The starting design was a 65-residue minibinder that sat against its target, a DUF1416 domain-containing protein from Actinomycetes, through its first helix, first strand and nearby loops. Every structure and binding outcome here was computed, not measured.

Target sequence: MTVSEAGSQAVVQGRVTQNGTAVPVGYARLLNSDGEFVAEVPLGEDGGFRFFAAPGNWTLRVLAPGDLRAERAVVASTGKVAEIDVAV

Starting design: QPYYDDEYIRKMLKSMIENGMLILEWNNISEETAEKLITIFKELKEEYGGDYKLIVITKEDVYIV

The two are predicted to dock like this:
Amino acid sequence: MTVSEAGSQAVVQGRVTQNGTAVPVGYARLLNSDGEFVAEVPLGEDGGFRFFAAPGNWTLRVLAPGDLRAERAVVASTGKVAEIDVAV
Amino acid sequence: QPYYDDEYIRKMLKSMIENGMLILEWNNISEETAEKLITIFKELKEEYGGDYKLIVITKEDVYIV
Repeated sequence: MTVSEAGSQAVVQGRVTQNGTAVPVGYARLLNSDGEFVAEVPLGEDGGFRFFAAPGNWTLRVLAPGDLRAERAVVASTGKVAEIDVAV
Repeated sequence: QPYYDDEYIRKMLKSMIENGMLILEWNNISEETAEKLITIFKELKEEYGGDYKLIVITKEDVYIV
């Protein structure tokens, strides 16, 4: 492990919409490569979410009222921002 | 505002730490939820001894722990 690899985080962020309108209530979840729950954040008023994730393969799961849900595969890389807009 | 009990918050924070996530940012939560999250996070930060950061954004303020 080099010094540049220690303590570095990747960013996974985006916005949740329904029919072009931001979804301001709900959650975004990260699942690890084994499909296990790792972390959850509430959606912002603009439907936004942001995770600071270790590099690797993640599954982003969005949950919103009315049984709305979506999943996206995400590759997190050190020093990069994965921008993922999710329509539910 | 969803209800978050202490047990859920503690389990979620432990999970993120154990999976190598060093920074957590929660937005759009009440002051009550923020206080609970910060309190539990400080306990876990002492327990695990790492350099973890919590960013909490409410309508009133931004907290960095």

The binder's helix laid Y8, M12, S15 and M16 along target residues F37 to E40. On the binder's strand, I23 rested on target F52, E25 formed a salt bridge with target R50, and W26 covered target V41 and P42. Each mutant was built on the template, meaning the best design so far, and its changes were dropped unless predicted binding improved.

The Y3R, Y4W mutant's predicted affinity rose above that of the starting design. Y4 had leaned on target Y27 and hydrogen-bonded to it, whereas W4 hydrogen-bonded to target E40 and lay against target P42. Position 3 made no lasting contact either way, so the larger indole ring was the likelier contributor. This mutant became the template.

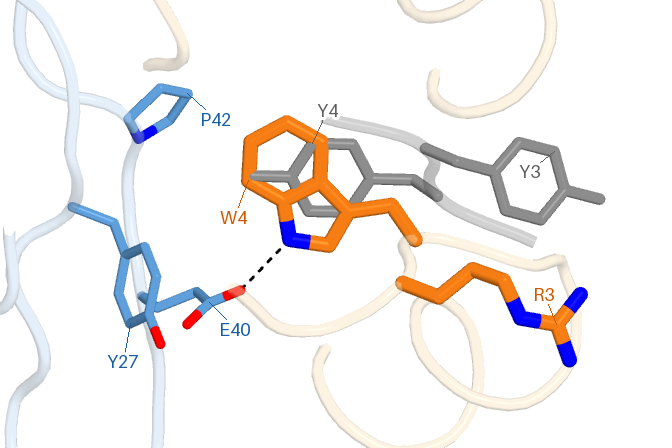
Y4W and Y3R are shown with target Y27, E40 and P42, with old side chains gray, new ones orange and target residues blue. The close-ups each come from a single predicted structure, whose polar contacts are dashed; the discussion ignores those that don't recur across predictions.

For M21H with W26Y, computed affinity declined sharply. No reliable bound arrangement emerged. M21 had sat among target L30, A39, A53 and W58, a greasy patch that may suit polar histidine poorly, and W26 had hydrogen-bonded to the backbone of target E40.

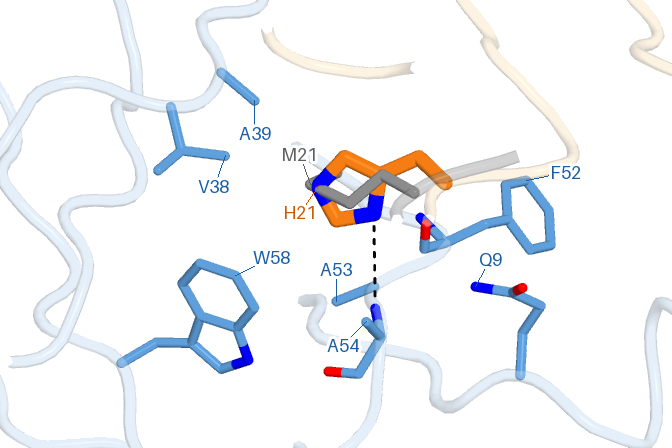
M21H is shown with target A39, A53 and W58.

Following Y8W and M16D, the target was predicted to be bound far worse than by the template. The binder could not be placed with confidence. Y8 had touched target F37 and E40, and M16 target A39. Tryptophan may have been too bulky, and a charged aspartate is costly to bury.

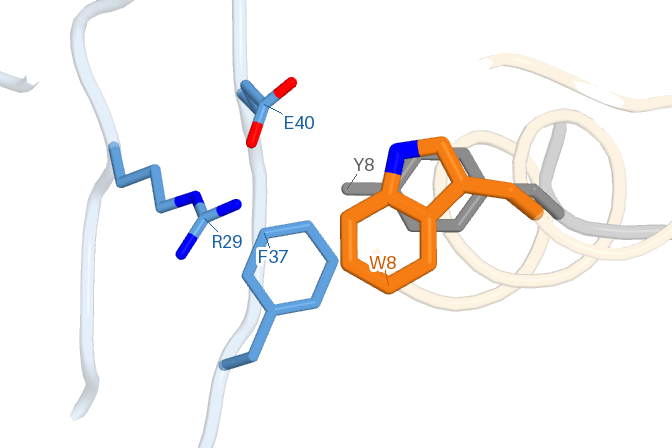
Y8W is shown with target R29, F37 and E40.

Together, M16L and I55V pushed modelled binding steeply downward. These conservative changes left no dependable model of the complex. I55 had made no stable target contact, so branching at position 16 beside target A39, or altered packing within the binder, may have been responsible.

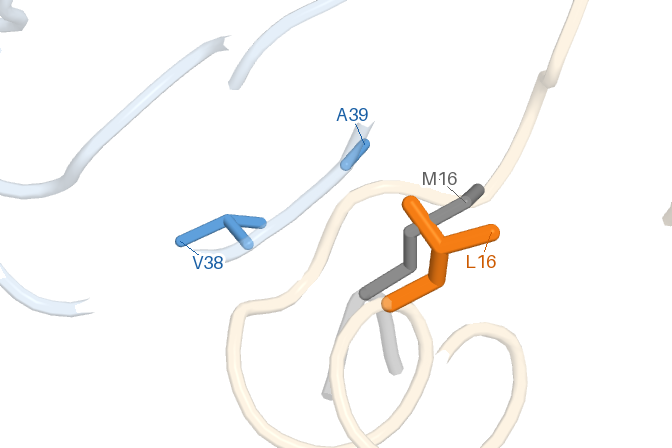
M16L is shown with target V38 and A39.

Predicted affinity for the Q1F, I55L mutant went down a long way. Q1 had touched only target Y27, while F1 also reached target G26, A64 and P65, and position 55 stayed out of the interface. However, binder Y8, M12 and M21 each lost some packing, which perhaps outweighed the new patch.

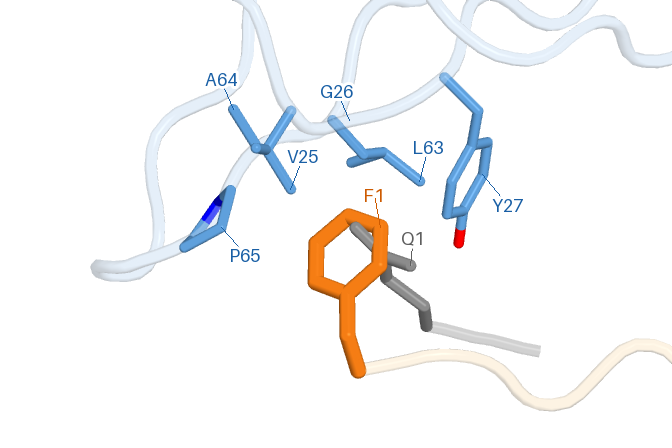
Q1F is shown with target G26, Y27, A64 and P65.

The Y8F, W26F mutant's expected affinity climbed above the template's. F8 still lay against target F37 and E40, and F26 against target V41, though no longer P42. Both positions gave up hydrogen bonds to target E40, suggesting that ring packing mattered more than those bonds, which have to compete with water. Both changes were carried forward.

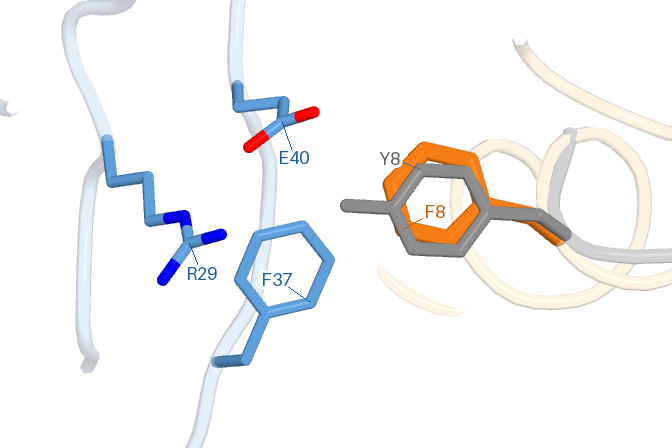
Y8F is shown with target R29, F37 and E40.

For F8V with I23T, predicted affinity declined heavily. The short V8 no longer reached target F37 or E40. T23 stayed on target F52 and hydrogen-bonded to target Q9, but binder G20 and L22 lost their backbone bonds to that glutamine, so the new bond may only have displaced existing ones.

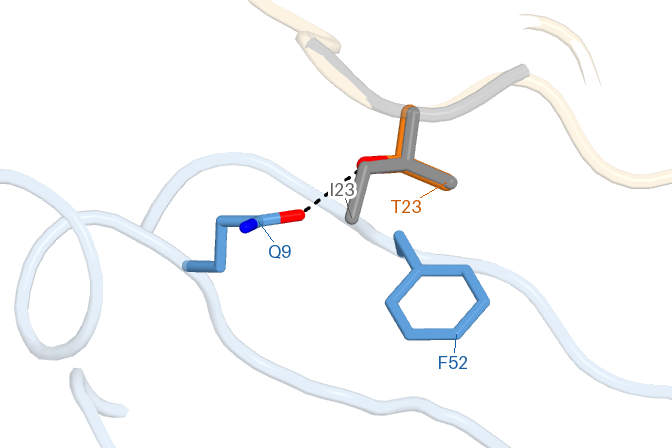
I23T is shown with target Q9 and F52.

After P2M and E25I, the target was expected to be bound less well than by the template. Position 2 moved from target Y27 to R29. I25 still touched target F52 but could not form the salt bridge with target R50, a plausible source of the loss.

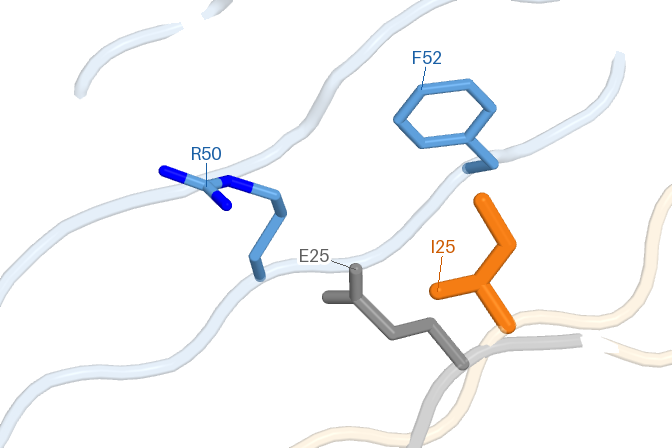
E25I is shown with target R50 and F52.

N28V and S30E pushed predicted binding upward. N28 had touched target G44 and hydrogen-bonded to the backbone of target L43, whereas V28 settled on target P42, whose nonpolar ring is a natural partner for valine. E30 made no persistent contact, though an indirect effect remained possible. This mutant became the template.

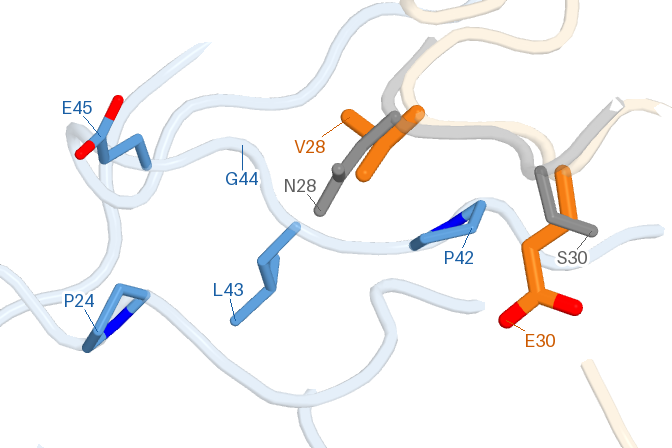
N28V and S30E are shown with target P42, L43 and G44.

Computed affinity for the M12F, G20Y mutant went far down. The complex could not be modelled confidently. M12 had fitted against target F37, A39 and E40, and the backbone of G20 had bonded to target Q9. Either ring could have crowded its site, or the loop may have needed glycine's flexibility.

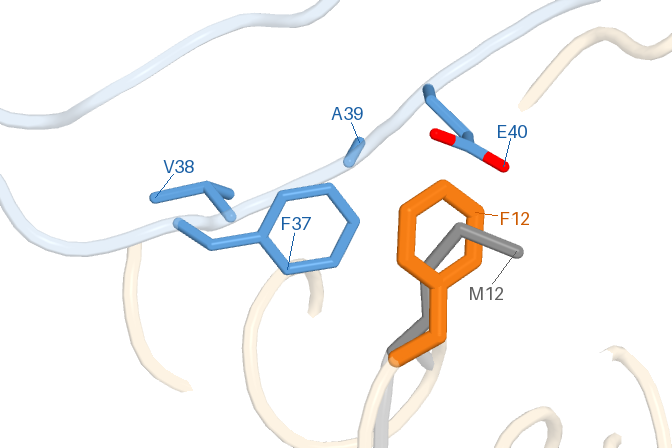
M12F is laid onto the template's pose, with target F37, A39 and E40.

The F8M, E25D mutant's modelled affinity sank far below the template's. M8 lost target F37 and only grazed target E40, while D25 kept both the salt bridge to target R50 and the contact with target F52. That pointed toward the missing ring, although the shorter acid may also have contributed.

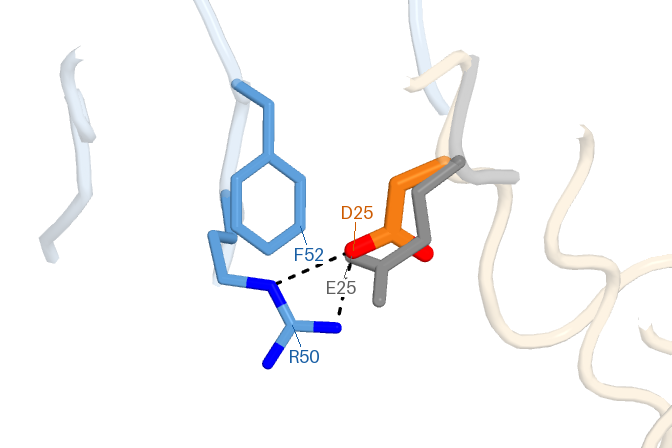
E25D is shown with target R50 and F52.

For M12L with E25L, expected affinity declined steeply. L12 touched the same target residues as methionine, but binder F8, S15 and M16 each lost a contact, hinting at a shifted helix. L25 lay against target R50 and F52 with no charge to pair with the arginine.

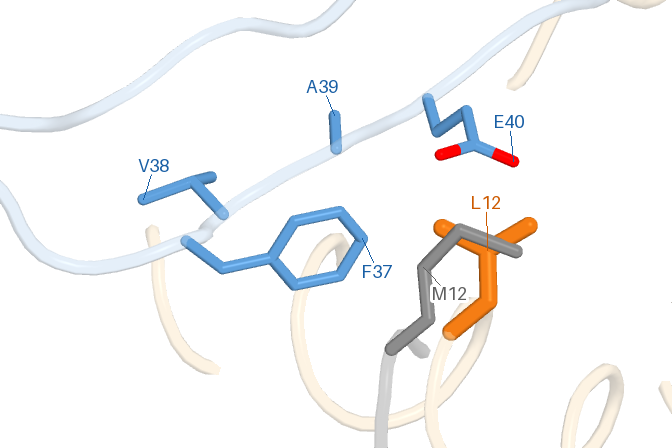
M12L is shown with target F37, A39 and E40.

Following W4Y and M21I, the target was predicted to be held much more weakly than by the template. Y4 kept target Y27 and P42 but lost tryptophan's packing and hydrogen bond with target E40. I21 traded target A53 for V38 and W58, while binder M16 came away from target V38 and A39. Either disturbance could have been costly.

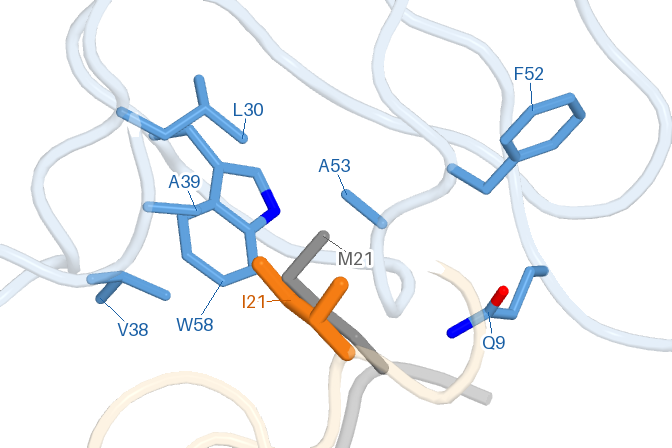
M21I is shown with target V38, A53 and W58.

M16I and I29M drove computed binding sharply downward. I16 retained target V38 and A39, whereas M29 lost isoleucine's contact with target P42. That loss may have mattered, as may the lower helix preference of a beta-branched residue at position 16.

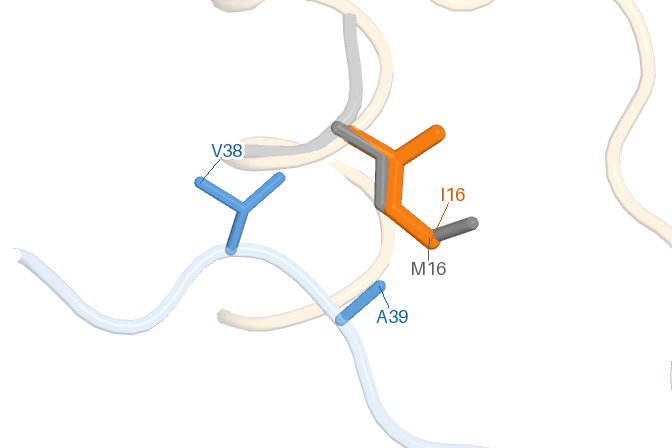
M16I is shown with target V38 and A39.

Predicted affinity for the F8L, V28L mutant went down greatly. L8 held on to target F37 but not E40, and L28 touched target G44 instead of P42. Both sites stayed hydrophobic, so side-chain shape seemed to matter at one or both.

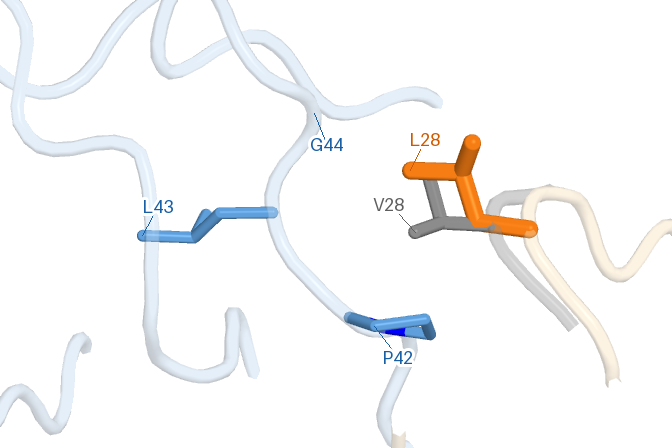
V28L is shown with target P42, L43 and G44.

The M21Q, E25Q mutant's expected affinity fell far below the template's. Q21 stayed on target A53 and added a hydrogen bond to the backbone of target A54. Neutral Q25 lost the salt bridge to target R50, and binder V28 and I29 both left target P42, losses the new bond apparently could not offset.

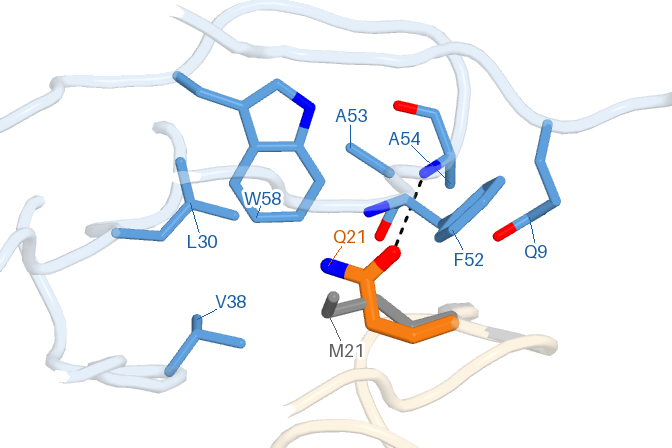
M21Q is shown with target A53 and A54.

For Q1H with N27G, modelled affinity declined. Position 1 left target P42 to rest on target Y27 and hydrogen-bond to it. Position 27 only brushed target P42 before and after, but neighbouring binder V28 lost its contact with that proline, possibly because glycine loosened the strand.

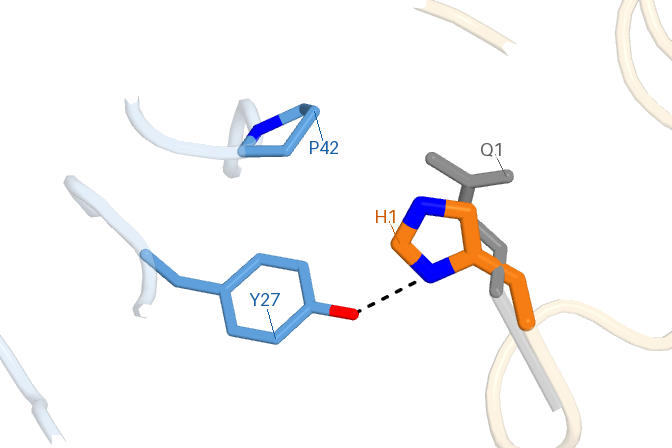
Q1H is shown with target Y27 and P42.

The best design overall carried Y3R, Y4W, Y8F, W26F, N28V and S30E. It had a confidently modelled interface and was predicted to bind far better than the starting design.

Final design: QPRWDDEFIRKMLKSMIENGMLILEFNVIEEETAEKLITIFKELKEEYGGDYKLIVITKEDVYIV

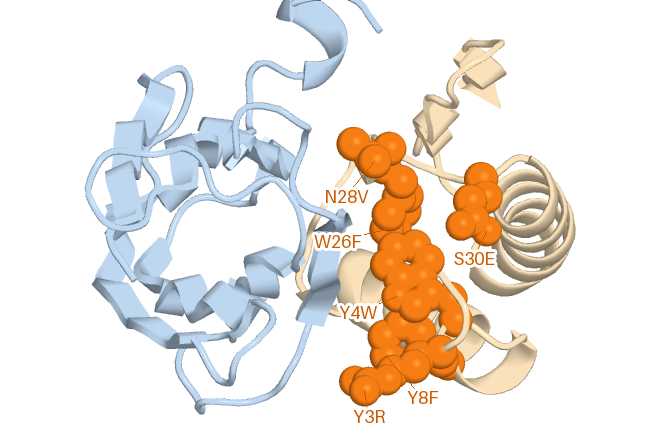
The final complex is shown with the target pale blue, the binder pale orange and side chains that differ from the start as orange spheres.

The predictions favored a binder that covered target F37 to P42 with closely fitting, largely nonpolar side chains. That meant tryptophan at binder position 4 to reach target E40, phenylalanine at 8 against target F37 and E40, phenylalanine at 26 on target V41, and valine at 28 and isoleucine at 29 on target P42. They also favored keeping the binder's flexible methionines at 12, 16 and 21, its backbone bonds from G20 and L22 to target Q9, and its glutamate at 25 opposite target R50.

Changes always came in pairs, so each preference for a single position remained an inference. With that caveat, the predictions argued against aliphatic residues or tryptophan at binder position 8, branched, aromatic or polar substitutes for those methionines, and a neutral or shorter side chain at 25. They also disfavored new contacts at the binder's N-terminus that came at the expense of existing packing.